# Designing an antibody against 4-carboxymuconolactone decarboxylase

The target is 4-carboxymuconolactone decarboxylase from Pseudomonadota: MSDKVNPVDQAIADALRVYDVVPQFSRLRQDVLMGDVWQQPELSPRVRSMVTCTVLAVLGKIEDLGAHLRKAEENGVTVEELRGMIVQIAFYAGWPTGLGFARAALPFLEKDAAQN

The starting Fv, with heavy chain (HC) and light chain (LC) each numbered sequentially: VH: DVQLQESGPSLVKPSQTLSLTCSVTGDPERVRAVSWIRKFPGNRLEYMGYVNLRGYAKYNPSLKSRISITRDTSKNQYYLDLNSVTTEDTATYYCANFSLEYWGQGTLVTVSA VL: DIVLTQSPATLSVTPGNSVSLSCRASQSVYFNLHWYQQKSHESPRLLIKYISSLASGIPSRFSGSGSGTDFTLSINSVETEDFGMYFCQQSYSFPATFGGGTKLEIK

Backbone model:
């Protein structure tokens, strides 16, 4: 095989397989999590992504964090905000937790396409 | 089984408001948000927006100033209003659930003088 | 908005042969690429979700593949009921967008 599967992509692929065989879980994800919770106006999608990423980092769900960092970028979370989140998390949830967030965020922190 | 069905006028005059209703039956509690999609002559599909079960809506920016999507939870009905229509709004209009898995049969709306 | 470009616009095939339809996205949509079939006077029907997962009730002769920006819908041994329009759709970025469609017609 000429390419290795990204662990985040593998976790997403496995989650999709779960949703195929656990129909109620799939339906609740689509209709309630995505169609209602993520749509509520109290927090913008950007702020919801920052909260979600923080929770996943603290719980050590690193592949899920990677997926949500992609969504955070689409929702407008900046690389500078990610840098601030790393430091904030490290001081409130411990240095290894902040470093775990930072490692998941490396694809976004290191020279994005705009630096070439 | 979830069933969605569009209803409303088939002919609307330019500058008027196009108003459509989506009725959800079968298992309506499985539909927490309804999307509206339209298909123009020539087979171009356009996602218009959705409304969730709390009544919050999000719209395609291309339609933002003209579109309103609302709901009546007691009737399991969802509504599309499109203001100030022109002949370019002639299309088949569909309602669907949030994930676009269940679609209504569609209703053709012609905008003509 | 993410633009989905489908090719070819029209594909003529003799029943029994296999075909592939292409969808190219203007930016990565990751796994959020879906395929629909629409026959004359019908609503769109979900065929494939998340690149390669068959929707309920869809025959196994349909399959999807691809990654990033390049996606393919394949139909193995086309049957007469398969003729019609095929659309790709992305759900990664709001608003959802659809490709321009590929018409599958009898040769």
């Amino acid at each position: 095989m000429s390419d290795k599967v990204n662990p985040v992509d593998q976790a997403i692929a496995d989650a999709l397989r779960v949703y195929d065989v656990v129909p109620q879980f799939s339906r609740l994800r689509q209709d309630v999590l995505m169609g209602d919770v993520w749509q509520q106006p109290e927090l913008s999608p950007r702020v919801r992504s920052m909260v979600t990423c923080t929770v996943l980092a603290v719980l050590g769900k690193i592949e899920d964090l990677g997926a949500h960092l992609r969504k955070a970028e689409e929702n407008g979370v900046t690389v500078e905000e990610l840098r601030g989140m790393i430091v904030q998390i490290a001081f409130y949830a411990g240095w290894p937790t902040g470093l775990g967030f930072a490692r998941a965020a490396l694809p976004f922190l290191e020279k994005d396409a705009a630096q070439n | 089984d979830v069933q969605l069905q569009e209803s409303g006028p088939s002919l609307v005059k330019p500058s008027q408001t196009l108003s459509l209703t989506c009725s959800v039956t079968g298992d309506p509690e499985r539909v927490r948000a309804v999307s509206w999609i339209r298909k123009f002559p020539g087979n171009r599909l356009e996602y218009m927006g959705y409304v969730n079960l709390r009544g919050y809506a999000k719209y395609n920016p291309s339609l933002k100033s003209r579109i309103s999507i609302t709901r009546d939870t007691s009737k399991n009905q969802y509504y599309l209003d499109l203001n100030s229509v022109t002949t370019e709004d002639t299309a088949t209009y569909y309602c669907a659930n949030f994930s676009l898995e269940y679609w209504g049969q569609g209703t053709l709306v012609t905008v003509s003088a | 908005d993410i633009v989905l470009t489908q090719s070819p616009a029209t594909l003529s095939v003799t029943p029994g042969n296999s075909v592939s339809l292409s969808c190219r996205a203007s930016q990565s949509v990751y796994f959020n690429l879906h395929w629909y079939q629409q026959k004359s006077h019908e609503s769109p029907r979900l065929l494939i979700k998340y690149i390669s997962s068959l929707a309920s009730g869809i025959p196994s002769r349909f399959s999807g593949s691809g990654s990033g920006t390049d996606f393919t819908l394949s139909i193995n041994s086309v049957e007469t009921e398969d003729f019609g329009m095929y659309f790709c759709q992305q759900s990664y970025s709001f608003p959802a967008t659809f490709g321009g469609g590929t018409k599958l017609e009898i040769k």

Every structure and outcome here is a computational prediction, not an assay result.

## CDR loops along the target's helices

Q: What do HC Y56R, LC F31S and LC Y92F do in the opening round?

A: Predicted affinity decreases. Originally, HC Y56 rests on target P41, LC F31 covers target D9, I12, A13 and L16, and LC Y92 hydrogen-bonds to target R70's backbone. Serine offers little hydrophobic surface and phenylalanine lacks a hydroxyl, but the variant cannot be placed reliably, so the cause is uncertain.

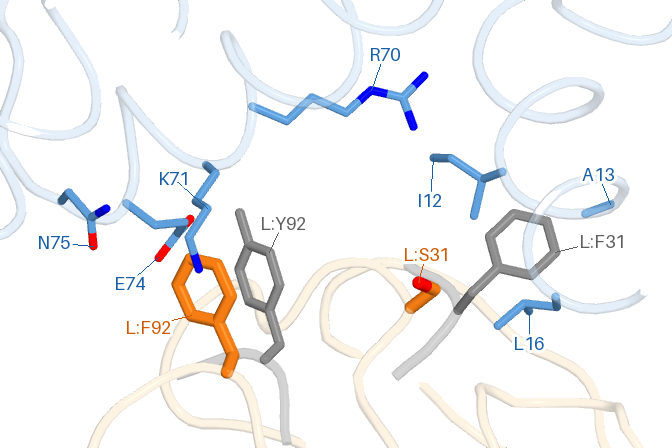
LC F31S and Y92F near target I12, L16, R70 and K71, with old side chains gray, new ones orange and target residues blue. The close-ups each come from a single predicted structure, whose polar contacts are dashed; the text counts only contacts that most of the models share.

Q: What about HC S99L with LC S53V?

A: The pair is predicted to bind more weakly. HC S99 normally touches target Q30, while LC S53 hydrogen-bonds to target D20. Valine cannot make that bond, though without a trustworthy model neither mutation can be singled out.

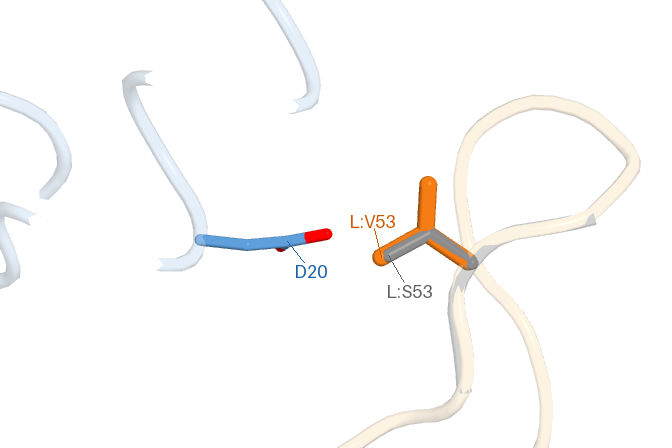
LC S53V, laid onto the earlier pose, beside target D20.

Q: How do HC N52P, HC S99D and LC Y50F fare?

A: Predicted affinity is lower. LC Y50 loses the hydroxyl available for its hydrogen bonds to target R29 and Q30, while the HC gains a rigid proline and a charge. The new contacts are too uncertain to show which matters.

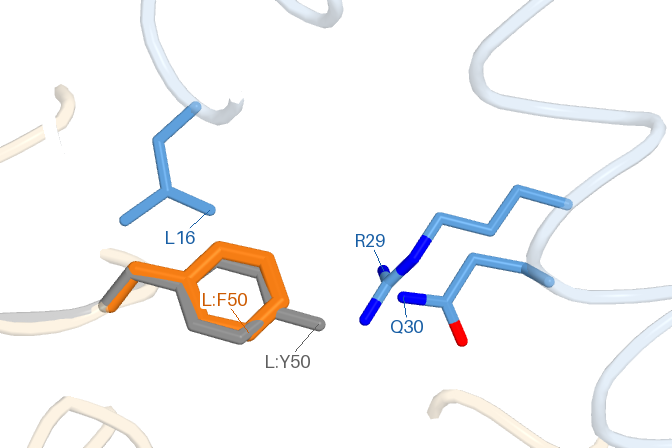
LC Y50F, laid onto the earlier pose, near target L16, R29 and Q30.

Q: And HC S99H with LC F31W?

A: Again, predicted affinity decreases. Both side chains grow, at positions facing target Q30 and the I12/L16 patch respectively. Crowding is plausible, but no dependable structure confirms it.

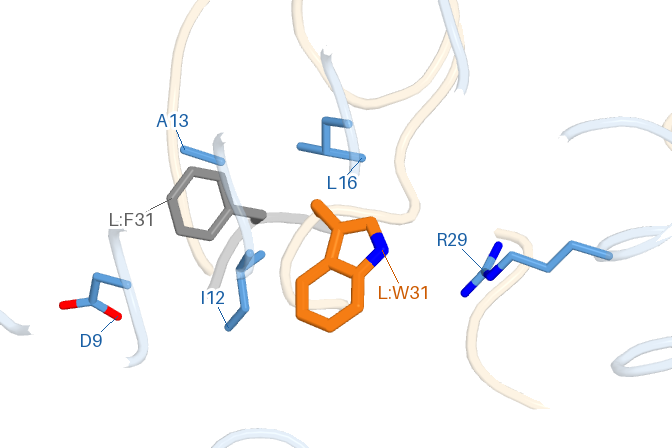
LC F31W near target D9, I12, A13, L16 and R29.

## CDR-H2 and the light-chain loops

Q: What happens with HC Y56L, LC N32D and LC S53L?

A: Predicted affinity increases, and this becomes the working design. HC L56 lies against target Q39, where tyrosine met P41. LC L53 trades the hydrogen bond to target D20 for contact with L16, a natural hydrophobic partner. LC D32 makes no consistent contact, and HC F98 gains one with target Q30. The credit cannot be divided.

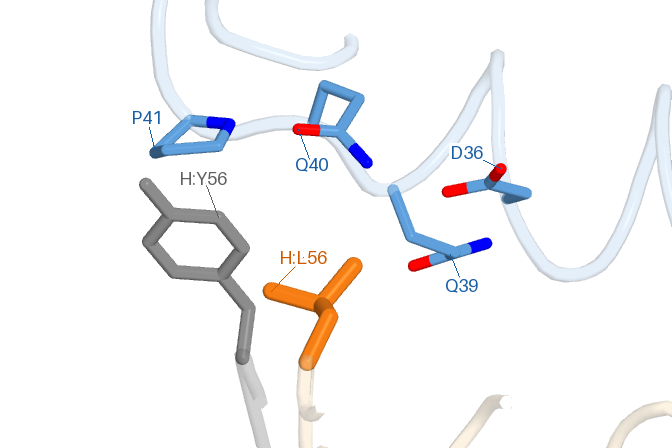
HC Y56L near target D36, Q39, Q40 and P41.

Q: How does this design respond to LC F31M and S93A?

A: It is predicted to bind much more weakly. A flexible chain replaces the ring over target I12 and L16, and alanine cannot keep serine's hydrogen bond to target E74. Either could matter, since the binding mode is unresolved.

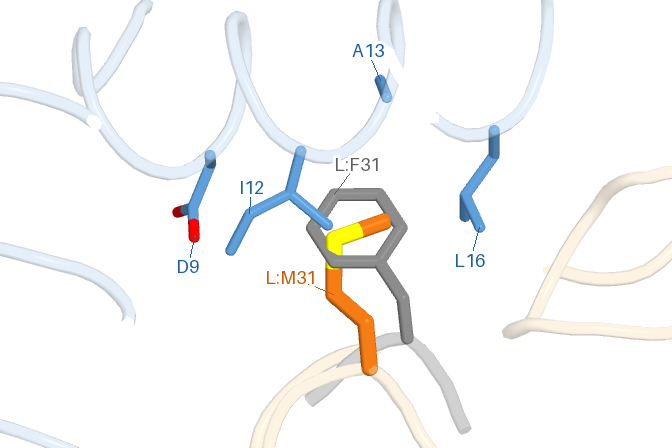
LC F31M near target D9, I12, A13 and L16.

Q: What does a round of LC Y50F and Y92W bring?

A: Predicted affinity is higher, and both mutations are kept. LC F50 gives up the hydrogen bonds to target R29 and Q30 but contacts L16, Y19, S26 and Q30. LC W92 loses the bond to target R70, retains its backbone bond to K71, and spreads across M34, A67, H68 and K71. The antibody resettles, with LC Y30 reaching target I12 and hydrogen-bonding to D64. Broader packing may outweigh the lost bonds, and Y50F evidently can work in different company from round 3.

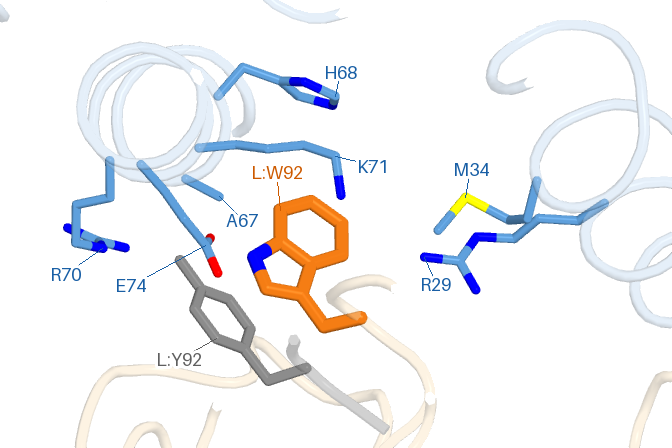
LC Y92W near target M34, A67, H68 and K71.

## Around target L16 and Y19

Q: Where do LC F31L and S91D lead?

A: To much lower predicted affinity. LC F31 spans target I12, L16, Y19 and R29, whereas leucine retains only Y19. LC D91 merely grazes target Q30, and the antibody shifts, costing HC Y50 its hydrogen bond to target G35's backbone. An unpaired charge near the interface may be to blame.

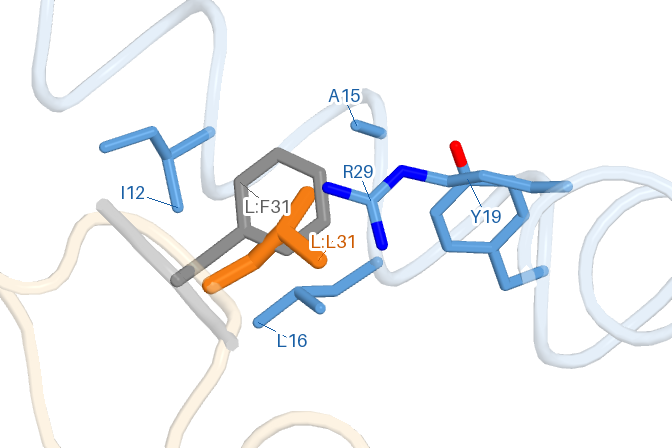
LC F31L near target I12, L16, Y19 and R29.

Q: What if LC F31L comes with HC E29R instead?

A: Predicted affinity is essentially unchanged, so the working design stays. LC L31 touches target L16 and Y19, LC F50 loses L16, and HC 29 has no lasting contact as either residue. Leucine seems tolerable, which casts suspicion on LC S91D in the previous round.

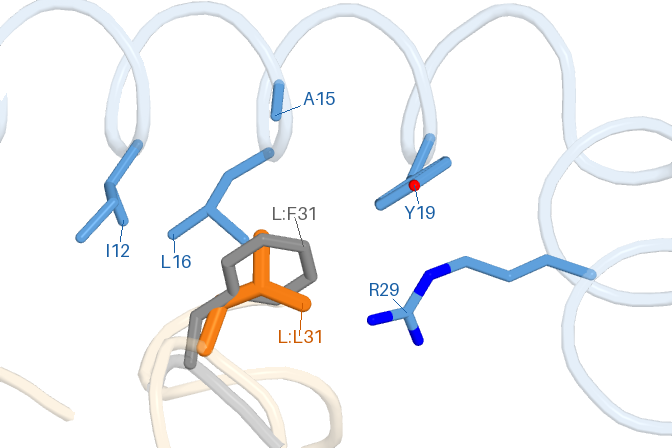
LC F31L beside target I12, A15, L16 and Y19.

## CDR-H1, CDR-L1 and CDR-L3

Q: What is the effect of HC R32Y, HC S99V and LC S93M?

A: Predicted affinity decreases. HC Y32 adds target L28 and V32 to its D31 contact, and HC V99 still meets target Q30. LC M93 touches target E74 but cannot hydrogen-bond as serine does. As the antibody moves, HC F98 leaves target M34 and LC Y30 loses I12 and D64. The local gain apparently fails to cover these losses.

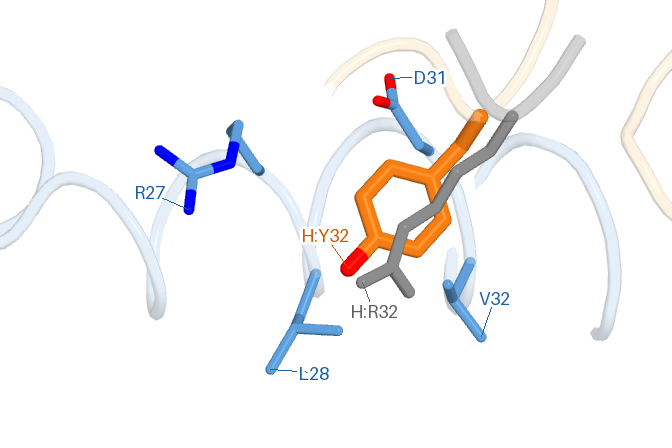
HC R32Y near target L28, D31 and V32.

Q: How about HC N52S, LC Y30W and LC W92F?

A: The variant is predicted to bind far more weakly. LC W30 keeps target I12 and A67 but lacks tyrosine's bond to D64. The smaller LC F92 lies against target R70 and K71, abandoning M34, A67 and H68. HC 52 is peripheral either way, so the LC changes look the likelier cause.

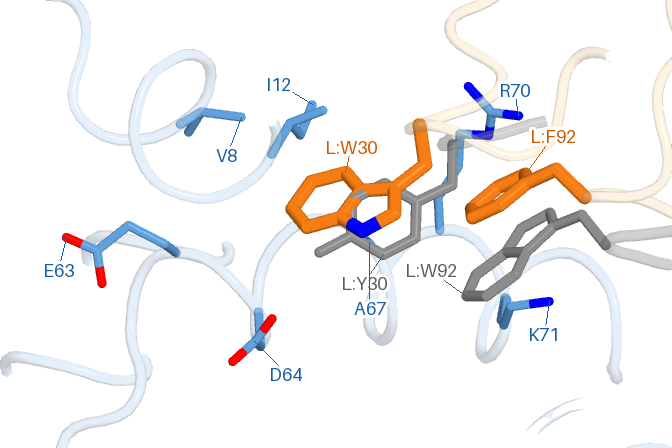
LC Y30W and W92F near target I12, D64, A67, R70 and K71.

Q: What follows from LC F31V, F50Y and W92V?

A: Predicted affinity is much lower, and no credible complex emerges. Valine probably cannot match the rings' reach toward target L16 and Y19 or M34 and H68. The restored hydroxyl at LC 50 cannot be judged separately.

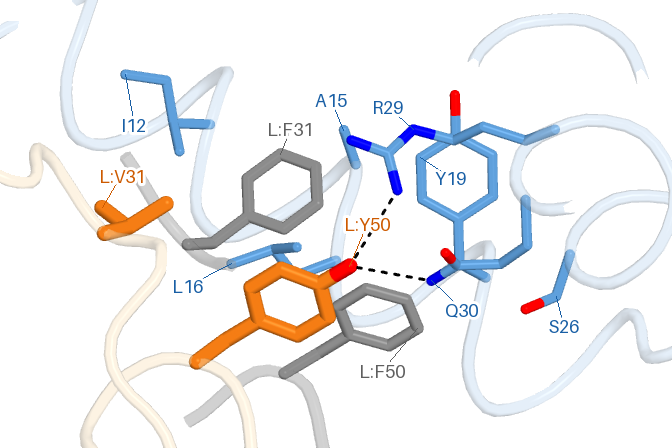
LC F50Y and F31V near target L16, Y19, S26 and Q30.

Q: How do HC R32K, LC F31L and LC S93N play out?

A: This combination is predicted to bind more tightly and becomes the working design. HC K32 preserves the contact with target D31, while LC L31 covers target I12, L16 and Y19, losing R29. LC N93 hydrogen-bonds to target K71 as well as E74, and LC Q27 gains contact with E74. Asparagine's amide, both donor and acceptor, may suit this charged pair, though its effect is not isolated.

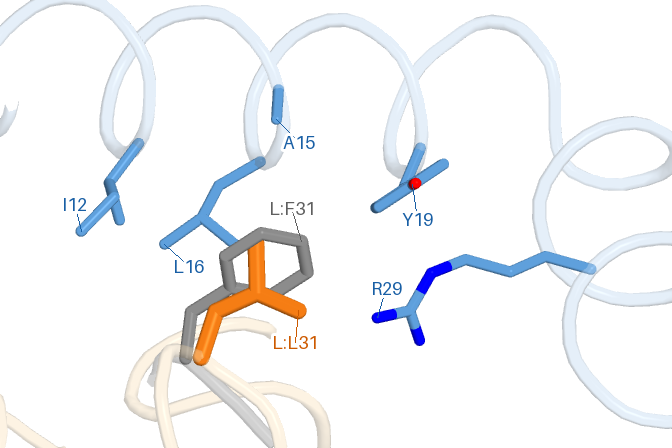
LC F31L near target I12, L16 and Y19.

## Around target Q39 and E74

Q: What comes of HC L56Y, LC W92E and LC N93Q?

A: Predicted affinity decreases sharply. The mutations replace the leucine against target D36 and Q39, the tryptophan against M34 and H68, and the asparagine bridging K71 and E74. Glutamate seems ill suited to tryptophan's partly hydrophobic site, but the complex is too uncertain to confirm this.

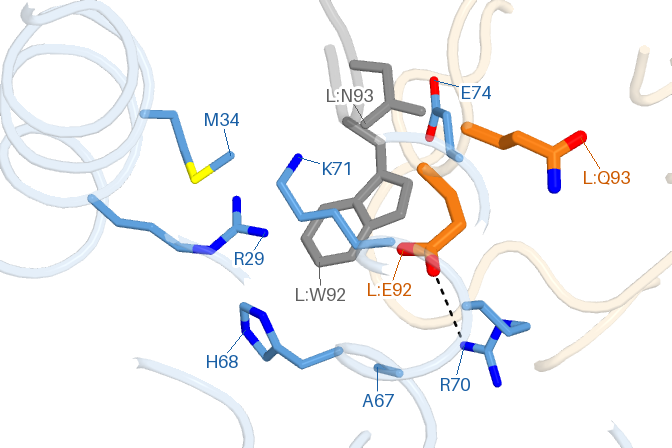
LC W92E and N93Q near target M34, H68, K71 and E74.

Q: What does HC K58P do alongside LC Q27G?

A: Predicted affinity increases, and both are kept. HC P58 touches target Q39 as lysine does. LC G27 only brushes target E74, which LC I2 and N93 now lie against. LC N93 loses its bond to target K71, while HC N52 gains one to G35's backbone. Altered loop shape may help, but the contacts offer no clear explanation.

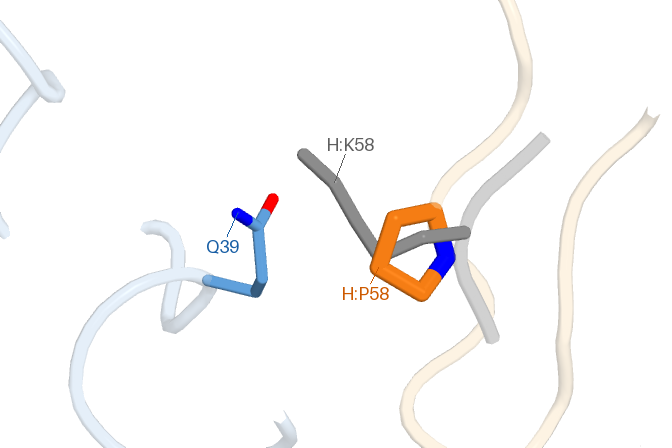
HC K58P beside target Q39.

## The whole interface

The best design comes from round 15 and has much higher predicted affinity than the start: VH: DVQLQESGPSLVKPSQTLSLTCSVTGDPERVKAVSWIRKFPGNRLEYMGYVNLRGLAPYNPSLKSRISITRDTSKNQYYLDLNSVTTEDTATYYCANFSLEYWGQGTLVTVSA VL: DIVLTQSPATLSVTPGNSVSLSCRASGSVYLDLHWYQQKSHESPRLLIKFISLLASGIPSRFSGSGSGTDFTLSINSVETEDFGMYFCQQSWNFPATFGGGTKLEIK

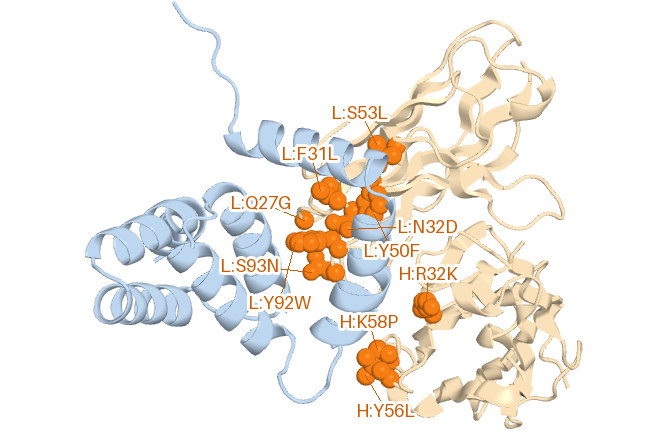
The final complex, with the target pale blue, the binder pale orange and side chains that differ from the start as orange spheres.

The predictions favor hydrophobic cover for target I12, L16 and Y19, supplied by leucine at LC 53 and leucine or phenylalanine at LC 31, with LC F50 nearby against target S26 and Q30. They favor tryptophan at LC 92 across target M34, A67, H68 and K71, with HC F98 also meeting M34 and HC L56 and P58 against Q39.

Polar partners surround this packing. In the final model, LC Y30 hydrogen-bonds to target D64, LC D32 and HC R54 form salt bridges with R29 and D36 respectively, and HC Y50 and N52 bond to G35's backbone. Serine or asparagine at LC 93 appears to suit target E74.

The predictions discourage shrinking or charging LC 92, replacing LC Y30 with tryptophan, putting aspartate at LC 91, and replacing HC S99. Each was tried only alongside other mutations, so these cautions remain inferences.